Minibinder design against the tRNA methyltransferase TrmK

A glutamine at the end of a run of leucines and isoleucines marked this binding site on TrmK, the tRNA (adenine(22)-N(1))-methyltransferase of Bacillota. The structures and effects described here are all model predictions, untested by experiment.

Target sequence: RTILEEGAAKLIGVTKLILQPNIAAWQLREWSEQNYWLITSEAILREDNKIYEIMVLTPSEKPVTWTKQEIFFGPCLLQEQSAIFKSKWRHEANTWQNIIQTISNNQPISTENQAKIRELEHKIALVEDVLK

Starting binder, 63 residues: MSELEIVEASKDEEGNLVAVLEMDNGDLIYAIVEGDVEYSSDFDESLIPKKVLKIMRKFAKEN

The predicted pose of the binder on its target:
């Protein structure tokens, strides 16, 4: 195991990365933007009732800049907007709304939980904007 | 500043790296790394679940 490595510095000689994030793909997209990796392709698919997102990155000689929506949703996935993409994000927004409801039902709401609600409301708004 | 580090890695039969990466937020990411990468290890594709690896390899060939 290698400790304390800069992503780009460790990946010299690499021509392509095929990545499958398990939690938050948007953070990996931010990393790619900051480290001169171009997102050239993305997939979202359902296998055994589970959704997988896969991205292909190639080195870029030019700065990579994506919009906020492209980072959050995936530039390629956003352009396609497949049925699986829409189903995933409707489900995520629904889950976030349920979390907000649960937190709101436990009065008084702590400062930390108020911040969580605001975070989730922002994410829901992003989904609603894209899926309209 | 996001950082991405290799947690475990091994070479596949084609010389590519099959790896588990970690983001500084704790997310584990399955990876196939193509290119001229110097890494000395035994062959071990079990680092990534078979189903996931199959999906990733299929997509890699198409892209």
């Amino acid at each position: 195991r290698t400790i304390l490595e800069e992503g780009a510095a460790k990946l010299i000689g690499v021509t392509k990365l095929i990545l499958q994030p398990n939690i938050a793909a948007w953070q990996l997209r931010e990393w790619s933007e900051q480290n001169y990796w171009l997102i050239t392709s993305e997939a979202i698919l359902r296998e055994d009732n589970k959704i997988y997102e896969i991205m292909v990155l190639t080195p870029s000689e030019k700065p990579v800049t994506w919009t906020k929506q492209e980072i959050f949703f995936g530039p390629c996935l956003l352009q396609e907007q497949s049925a699986i993409f829409k189903s995933k994000w409707r489900h995520e927004a629904n889950t976030w709304q349920n979390i907000i409801q649960t937190i709101s039902n436990n009065q008084p709401i702590s400062t930390e939980n108020q911040a969580k609600i605001r975070e989730l409301e922002h994410k829901i708004a992003l989904v609603e904007d894209v899926l309209k | 500043m996001s950082e991405l580090e290799i947690v475990e890695a091994s070479k596949d039969e084609e010389g590519n790296l099959v790896a588990v990466l970690e983001m500084d937020n704790g997310d584990l990411i399955y990876a196939i790394v193509e290119g001229d990468v110097e890494y000395s290890s035994d062959f071990d594709e079990s680092l990534i679940p078979k189903k996931v690896l199959k999906i990733m390899r299929k997509f890699a060939k198409e892209n």

That glutamine was the target's Gln20. The binder's third strand paired backbone to backbone with the target strand from Thr15 to Gln20. Its helix lay across the target's Ile18, Leu45, Tyr52, Ile54 and Val56, and its first strand reached the target's Leu28 and Trp31. All edits were to the binder, each round starting from the best design so far.

1. Y30N replaced a third-strand tyrosine that paired with the backbone of target Gln20 and packed against Gln20 and Asn22. The predicted change in binding was an increase, and the edit was kept. Asn30 preserved the pairing and added a hydrogen bond to Gln20. A small amide probably suited this polar spot better than a ring, although contacts also shifted elsewhere.

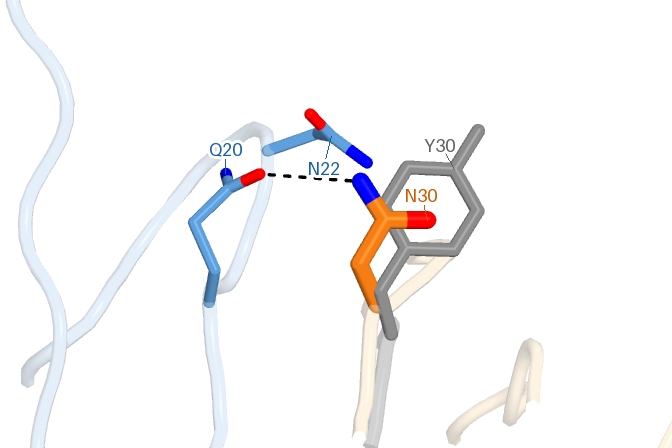
Y30N beside target Gln20 and Asn22, with the old side chain gray, the new one orange and target residues blue. Only one of the repeated predictions is pictured each time, with dashes for its possible hydrogen bonds; some don't hold up in repeat predictions, and the text doesn't count them.

2. L28K changed a third-strand leucine whose backbone bonded to target Asn22, and I55V shortened a helix residue resting on target Ile54. The pair probably improved binding, going by the model, and both were carried forward. Val55 still rested on Ile54, while Lys28 only grazed Asn22. Elsewhere, binder Glu5 gained a salt bridge to target Lys10, and binder Ile6 met target Leu11. The binder may have settled differently, but neither edit could be credited alone.

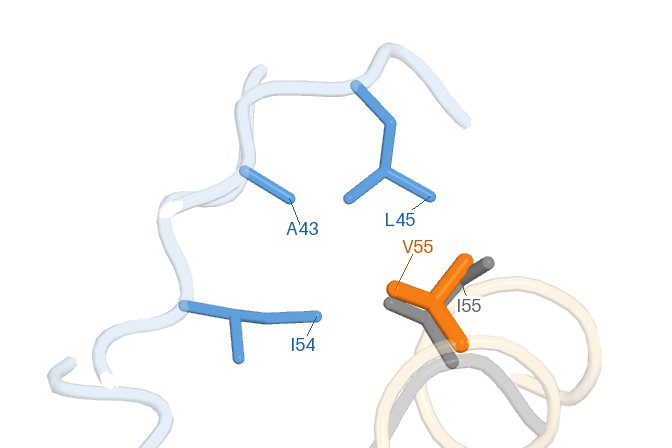
I55V with target Ala43, Leu45 and Ile54.

3. D27S altered a third-strand aspartate that brushed target Gln27, and D36E lengthened a loop residue paired with the backbone of target Gly13. Once they were made, the binder was expected to grip about as tightly as the best design so far, which stayed in place. Ser27 packed against target Ile23, and Glu36 held the same backbone bond, which plausibly cared little about side-chain length.

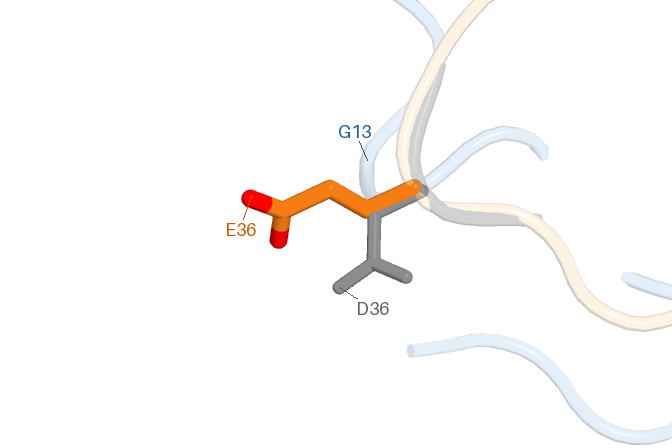
D36E next to target Gly13.

4. E5S removed the first-strand salt bridge to target Lys10. K51R changed a helix lysine that lay on target Leu45 and Glu47 and hydrogen-bonded to Arg46 and Glu47. The computed change in binding was essentially nil, and neither was kept. Ser5 scarcely reached Lys10, while Arg51 formed a salt bridge with Glu47. One ion pair may have replaced the other, or both may have mattered little.

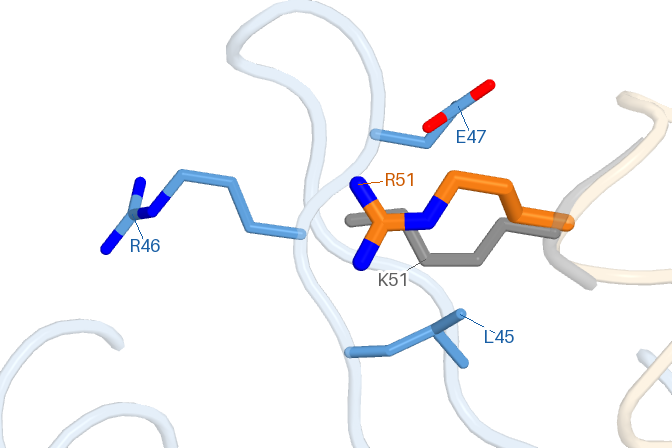
K51R with target Leu45, Arg46 and Glu47.

5. K11E in the first strand and S40I in a loop changed residues with no lasting target contact. With them came K28L, at the lysine grazing target Asn22, and V37A, at a loop valine packed on target Gly13 and Val14. The set was predicted to impair binding severely and was dropped. Leu28 regained a backbone bond to Asn22, Glu11 and Ile40 stayed clear of the target, and Ala37 barely reached Val14. Lost hydrophobic packing at 37 was a plausible cause, though it was not isolated.

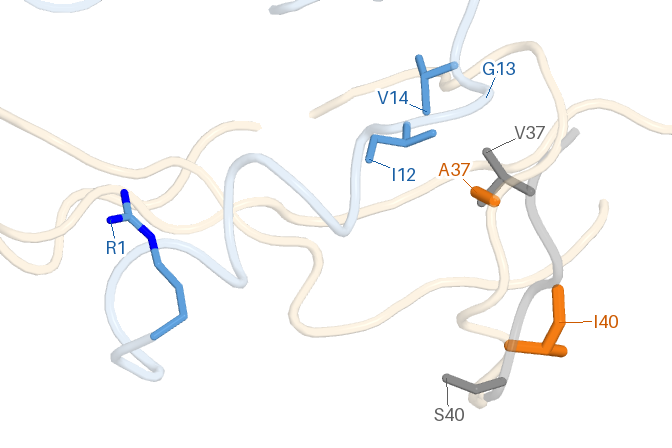
V37A and S40I with target Arg1, Ile12, Gly13 and Val14.

6. E5R reversed the charge facing target Lys10, and V37A again trimmed the valine on target Gly13 and Val14. With both made, the binder was expected to grip more loosely than the best design so far, so they were discarded. Arg5 lay against target Gly7 with no salt bridge, and Ala37 only skimmed Lys10 and Val14. Either loss could have contributed, but the shortened valine was shared with the previous setback.

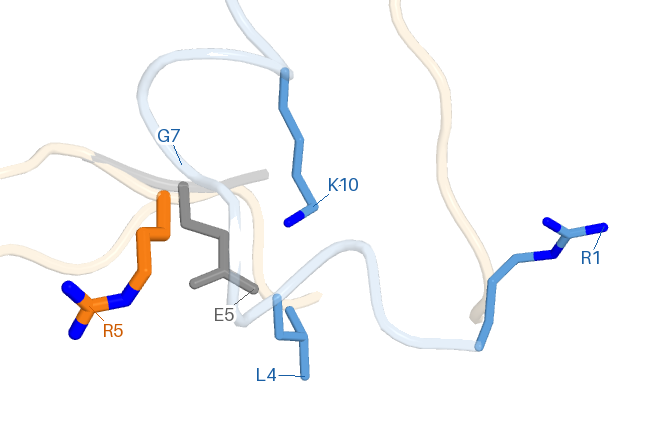
E5R with target Arg1, Leu4, Gly7 and Lys10.

7. E3K, in the opening loop, and E5K reversed glutamates salt-bridged to target Lys10. N30P replaced the asparagine bonded to target Gln20, and V37G removed the side chain covering target Val14. The predicted change was a large decrease in binding, and none was kept. Lys3 brushed target Trp31, Lys5 met Gly7, and Gly37 lost contact. Pro30 retained a backbone bond to Gln20 but lost the side-chain bond. Proline, lacking an amide hydrogen, and flexible glycine may also have unsettled the paired strand and its following loop.

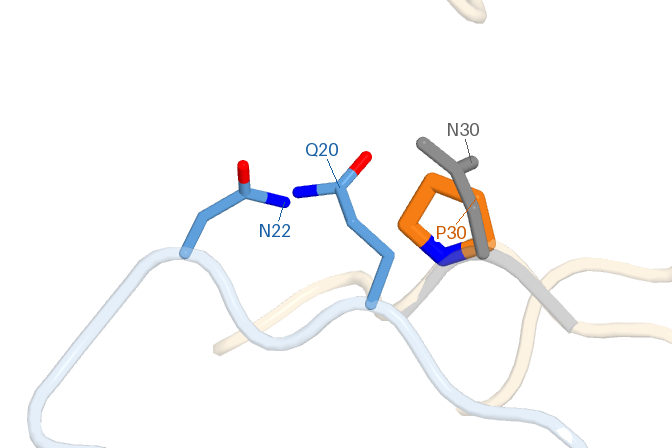
N30P beside target Gln20 and Asn22.

8. I6M changed a first-strand isoleucine packed on target Leu11, and N30I replaced the asparagine bonded to target Gln20. In the model, these probably impaired binding heavily, and both were rejected. Met6 hardly touched Leu11, and Ile30 kept only the backbone pairing. Isoleucine favors strands but has no side-chain donor or acceptor, so the missing bond to Gln20 was a likely cost, alongside the weaker packing at 6.

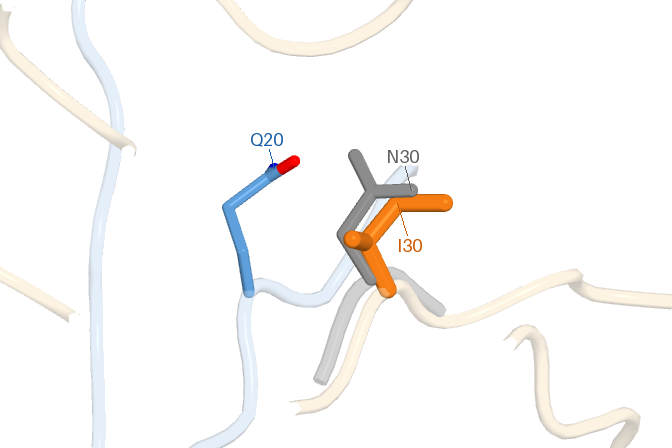
N30I facing target Gln20.

9. M1H changed the terminal residue, which had no stable contact, and E5Y removed the salt bridge to target Lys10. E34T altered a third-strand residue paired with target Thr15 and Lys16, and K51R revisited the lysine on target Leu45 and Glu47. So edited, the binder was expected to hold about as tightly as the best design so far, which was retained. His1 bonded to target Arg1, Tyr5 grazed Ile3 and Leu4, and Arg51 reproduced the lysine's contacts. Thr34 kept the pairing and added hydrogen bonds to Thr15 and Lys16. The new polar contacts perhaps gained little over bonds to water.

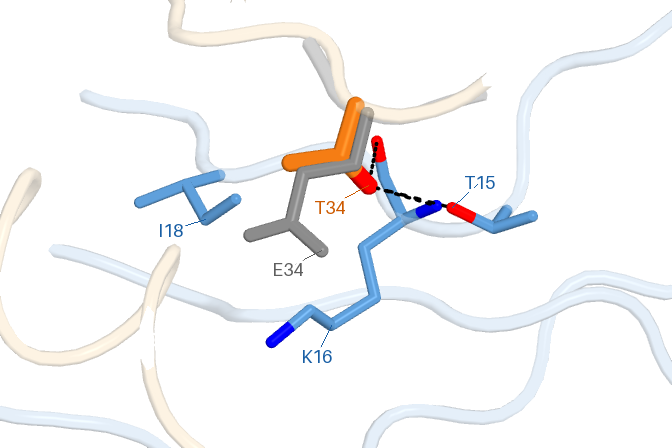
E34T with target Thr15, Lys16 and Ile18.

10. M23F, in the second strand, and K28I changed residues that just reached target Gln27 and Asn22, respectively. P49S replaced a loop proline packed on target Glu47 and Tyr52, and K51R changed the nearby lysine on Leu45 and Glu47. The computed effect on binding was negligible, and the set was left behind. Phe23 packed on target Leu28 and Trp31, while Ile28 remained peripheral. Ser49 traded its packing for a hydrogen bond to Glu47, which Arg51 no longer touched. Gains and losses may have cancelled.

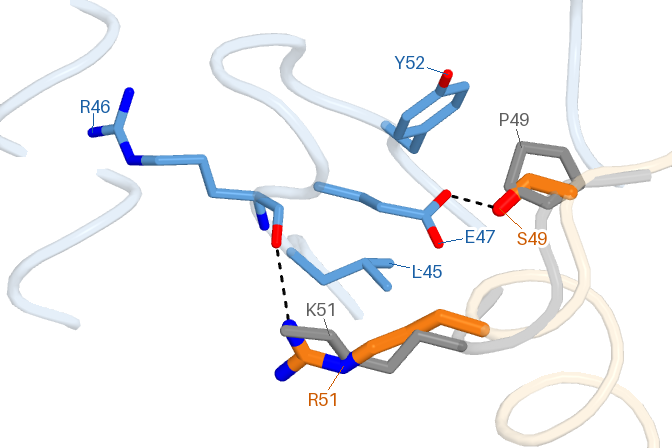
K51R and P49S with target Leu45, Arg46, Glu47 and Tyr52.

11. S41R enlarged a loop serine that had no persistent contact with the target. It was predicted to impair binding and was not kept. Arg41 packed against target Leu4, so a new contact came with a poorer result. Bringing positive charge toward target Arg1, or disturbing the binder's own loop, might have been responsible, but the contacts did not settle it.

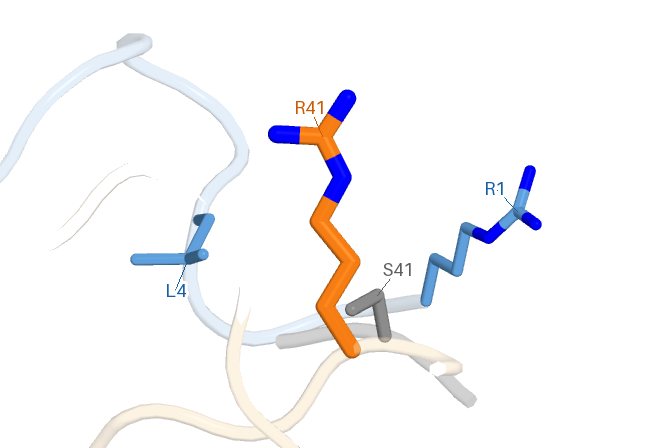
S41R with target Arg1 and Leu4.

12. N30A removed the amide bonded to target Gln20, and D36N neutralized the residue paired with target Gly13. In the helix, V52L enlarged a valine packed on target Gln20, Leu45, Tyr52 and Ile54, and M56F replaced a methionine on Ile18, Gln20 and Ile54. The resulting binder was expected to grip far more loosely than the best design so far and was discarded. It could not be placed reliably on the target, so its contacts were unknown. Losing the amide while crowding the helix face around Gln20 was one possible explanation.

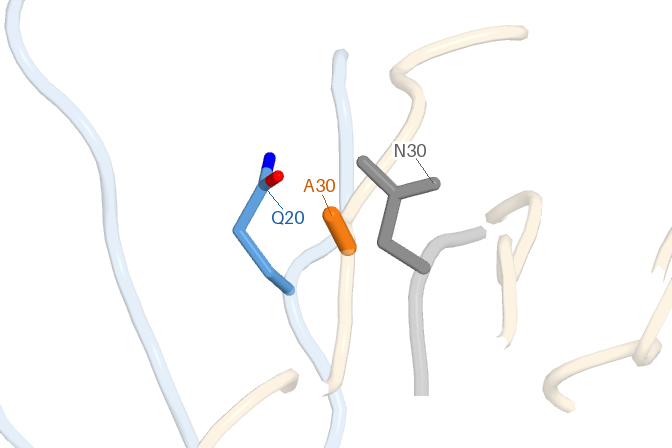
N30A near target Gln20, with the variant laid onto the earlier design's pose.

13. E5R again reversed the charge facing target Lys10, and D27S replaced the aspartate brushing target Gln27. K11R in the first strand and E45I in a loop changed residues without steady contacts. The predicted change in binding was an increase, and all four were carried forward. Arg5 barely met Lys10, Ser27 packed on target Ile23, and Arg11 and Ile45 stayed off the interface. These contacts did not explain the gain, though every edit made the binder less negative. Arg5 was evidently tolerable here, which strengthened the suspicion against V37A in round 6.

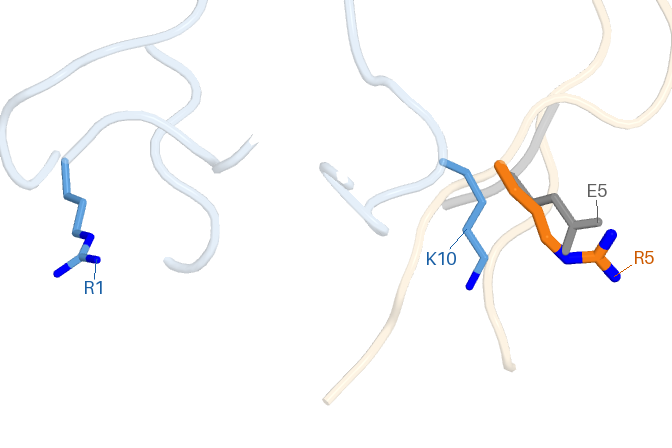
E5R with target Arg1 and Lys10.

14. R5E reverted the arginine grazing target Lys10, and E34Q neutralized the residue paired with target Thr15 and Lys16. P49H and K51R changed residues resting on target Tyr52 and Glu47, respectively. By the model, these probably made no difference to binding, and none was adopted. Glu5 recovered its salt bridge, Gln34 kept the pairing, and His49 bonded to target Asp48. Binder residues 50 to 52 lost their backbone bonds to Glu47, however, which may have offset any gain.

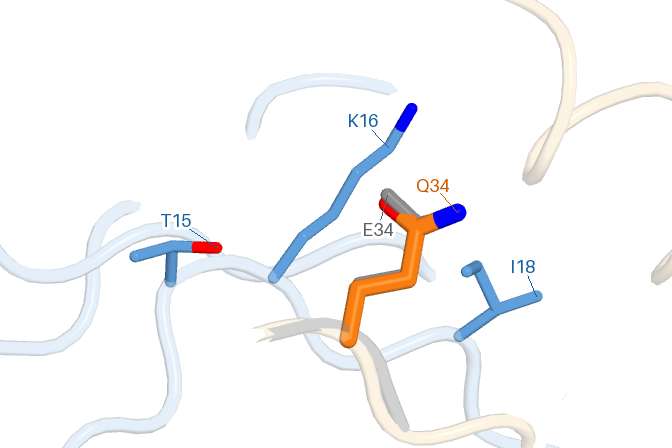
E34Q with target Thr15, Lys16 and Ile18.

15. I29T changed a third-strand isoleucine packed on target Leu19, Pro21 and Leu28, and E62K changed a tail residue whose backbone bonded to target Lys16. With both in place, the expected grip matched that of the best design so far, which stood. Thr29 gave up Leu19 but hydrogen-bonded to the backbone of Gln20, while Lys62 only skimmed Lys16. Branched like isoleucine, threonine probably preserved enough packing for its hydroxyl to make up the difference.

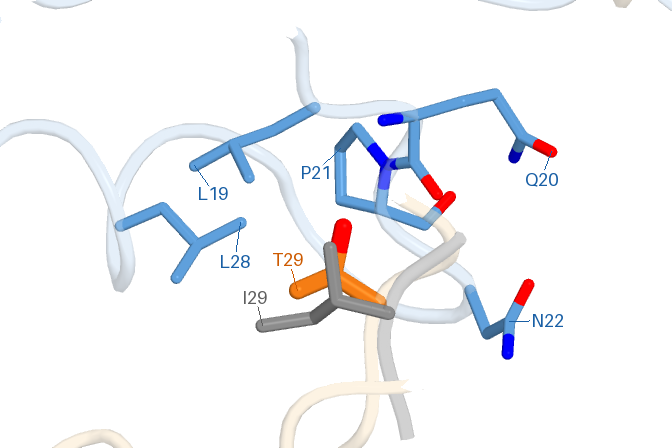
I29T with target Leu19, Gln20, Pro21, Asn22 and Leu28.

16. V52I enlarged the helix valine that packed on target Gln20, Tyr52 and Ile54 and bonded through its backbone to Glu47. No real change in binding was predicted, and valine stayed. Ile52 reached target Leu45 instead of Ile54, and the backbone bonds from binder residues 50 to 52 to Glu47 disappeared. The extra methyl group seemed to redistribute contacts without improving the fit.

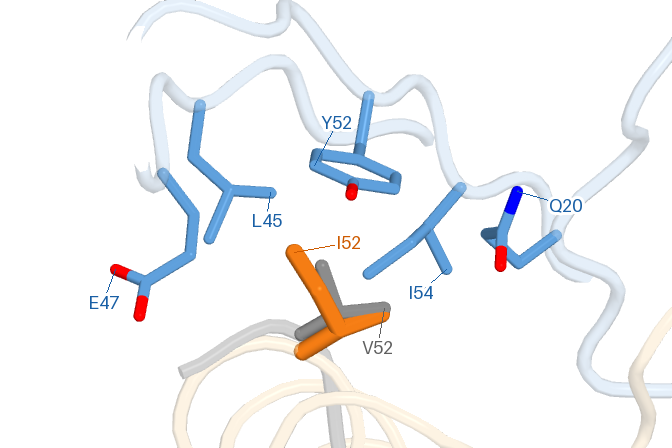
V52I with target Gln20, Leu45, Glu47, Tyr52 and Ile54.

The best design overall came from round 13 and carried E5R, K11R, D27S, L28K, Y30N, E45I and I55V. It had a confidently modelled interface and was predicted to bind far better than the starting design.

Final sequence: MSELRIVEASRDEEGNLVAVLEMDNGSKINAIVEGDVEYSSDFDISLIPKKVLKVMRKFAKEN

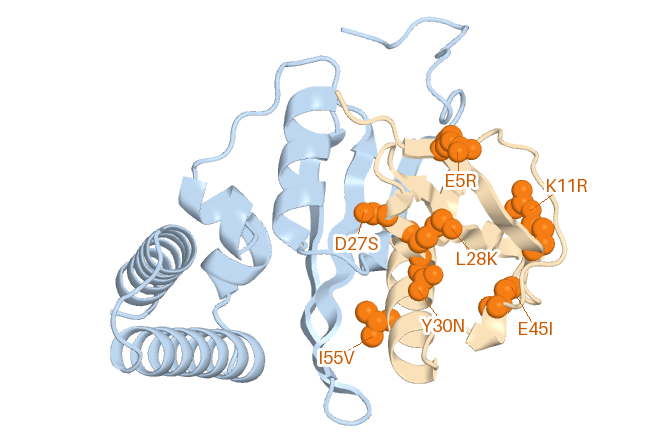
The whole final complex, with the target pale blue, the binder pale orange and side chains that differ from the start as orange spheres.

For this target, the predictions favored backbone pairing from binder positions 30, 32, 34 and 36 to target Gln20, Ile18, Lys16, Thr15 and Gly13. Position 30 did best with asparagine, a small amide able to bond to Gln20. Binder Val33 and Val37 covered target Val14, Ile29 or a threonine lay on target Pro21 and Leu28, and Leu4 met target Leu11 and Trp31. The helix offered hydrophobic side chains, with valine or isoleucine at 52, then Val55, Met56 and Phe59, to the patch around target Ile18, Tyr52, Ile54 and Val56. Several of these residues were never varied, so their roles rested on modelled contacts alone.

Positions 5, 34, 49 and 51 appeared permissive, and extra salt bridges or hydrogen bonds there brought no clear predicted gain. The predictions argued against arginine at 41 and, with the caution that these edits came in groups, against a nonpolar residue at 30, alanine or glycine at 37, and enlarging 52 and 56 together.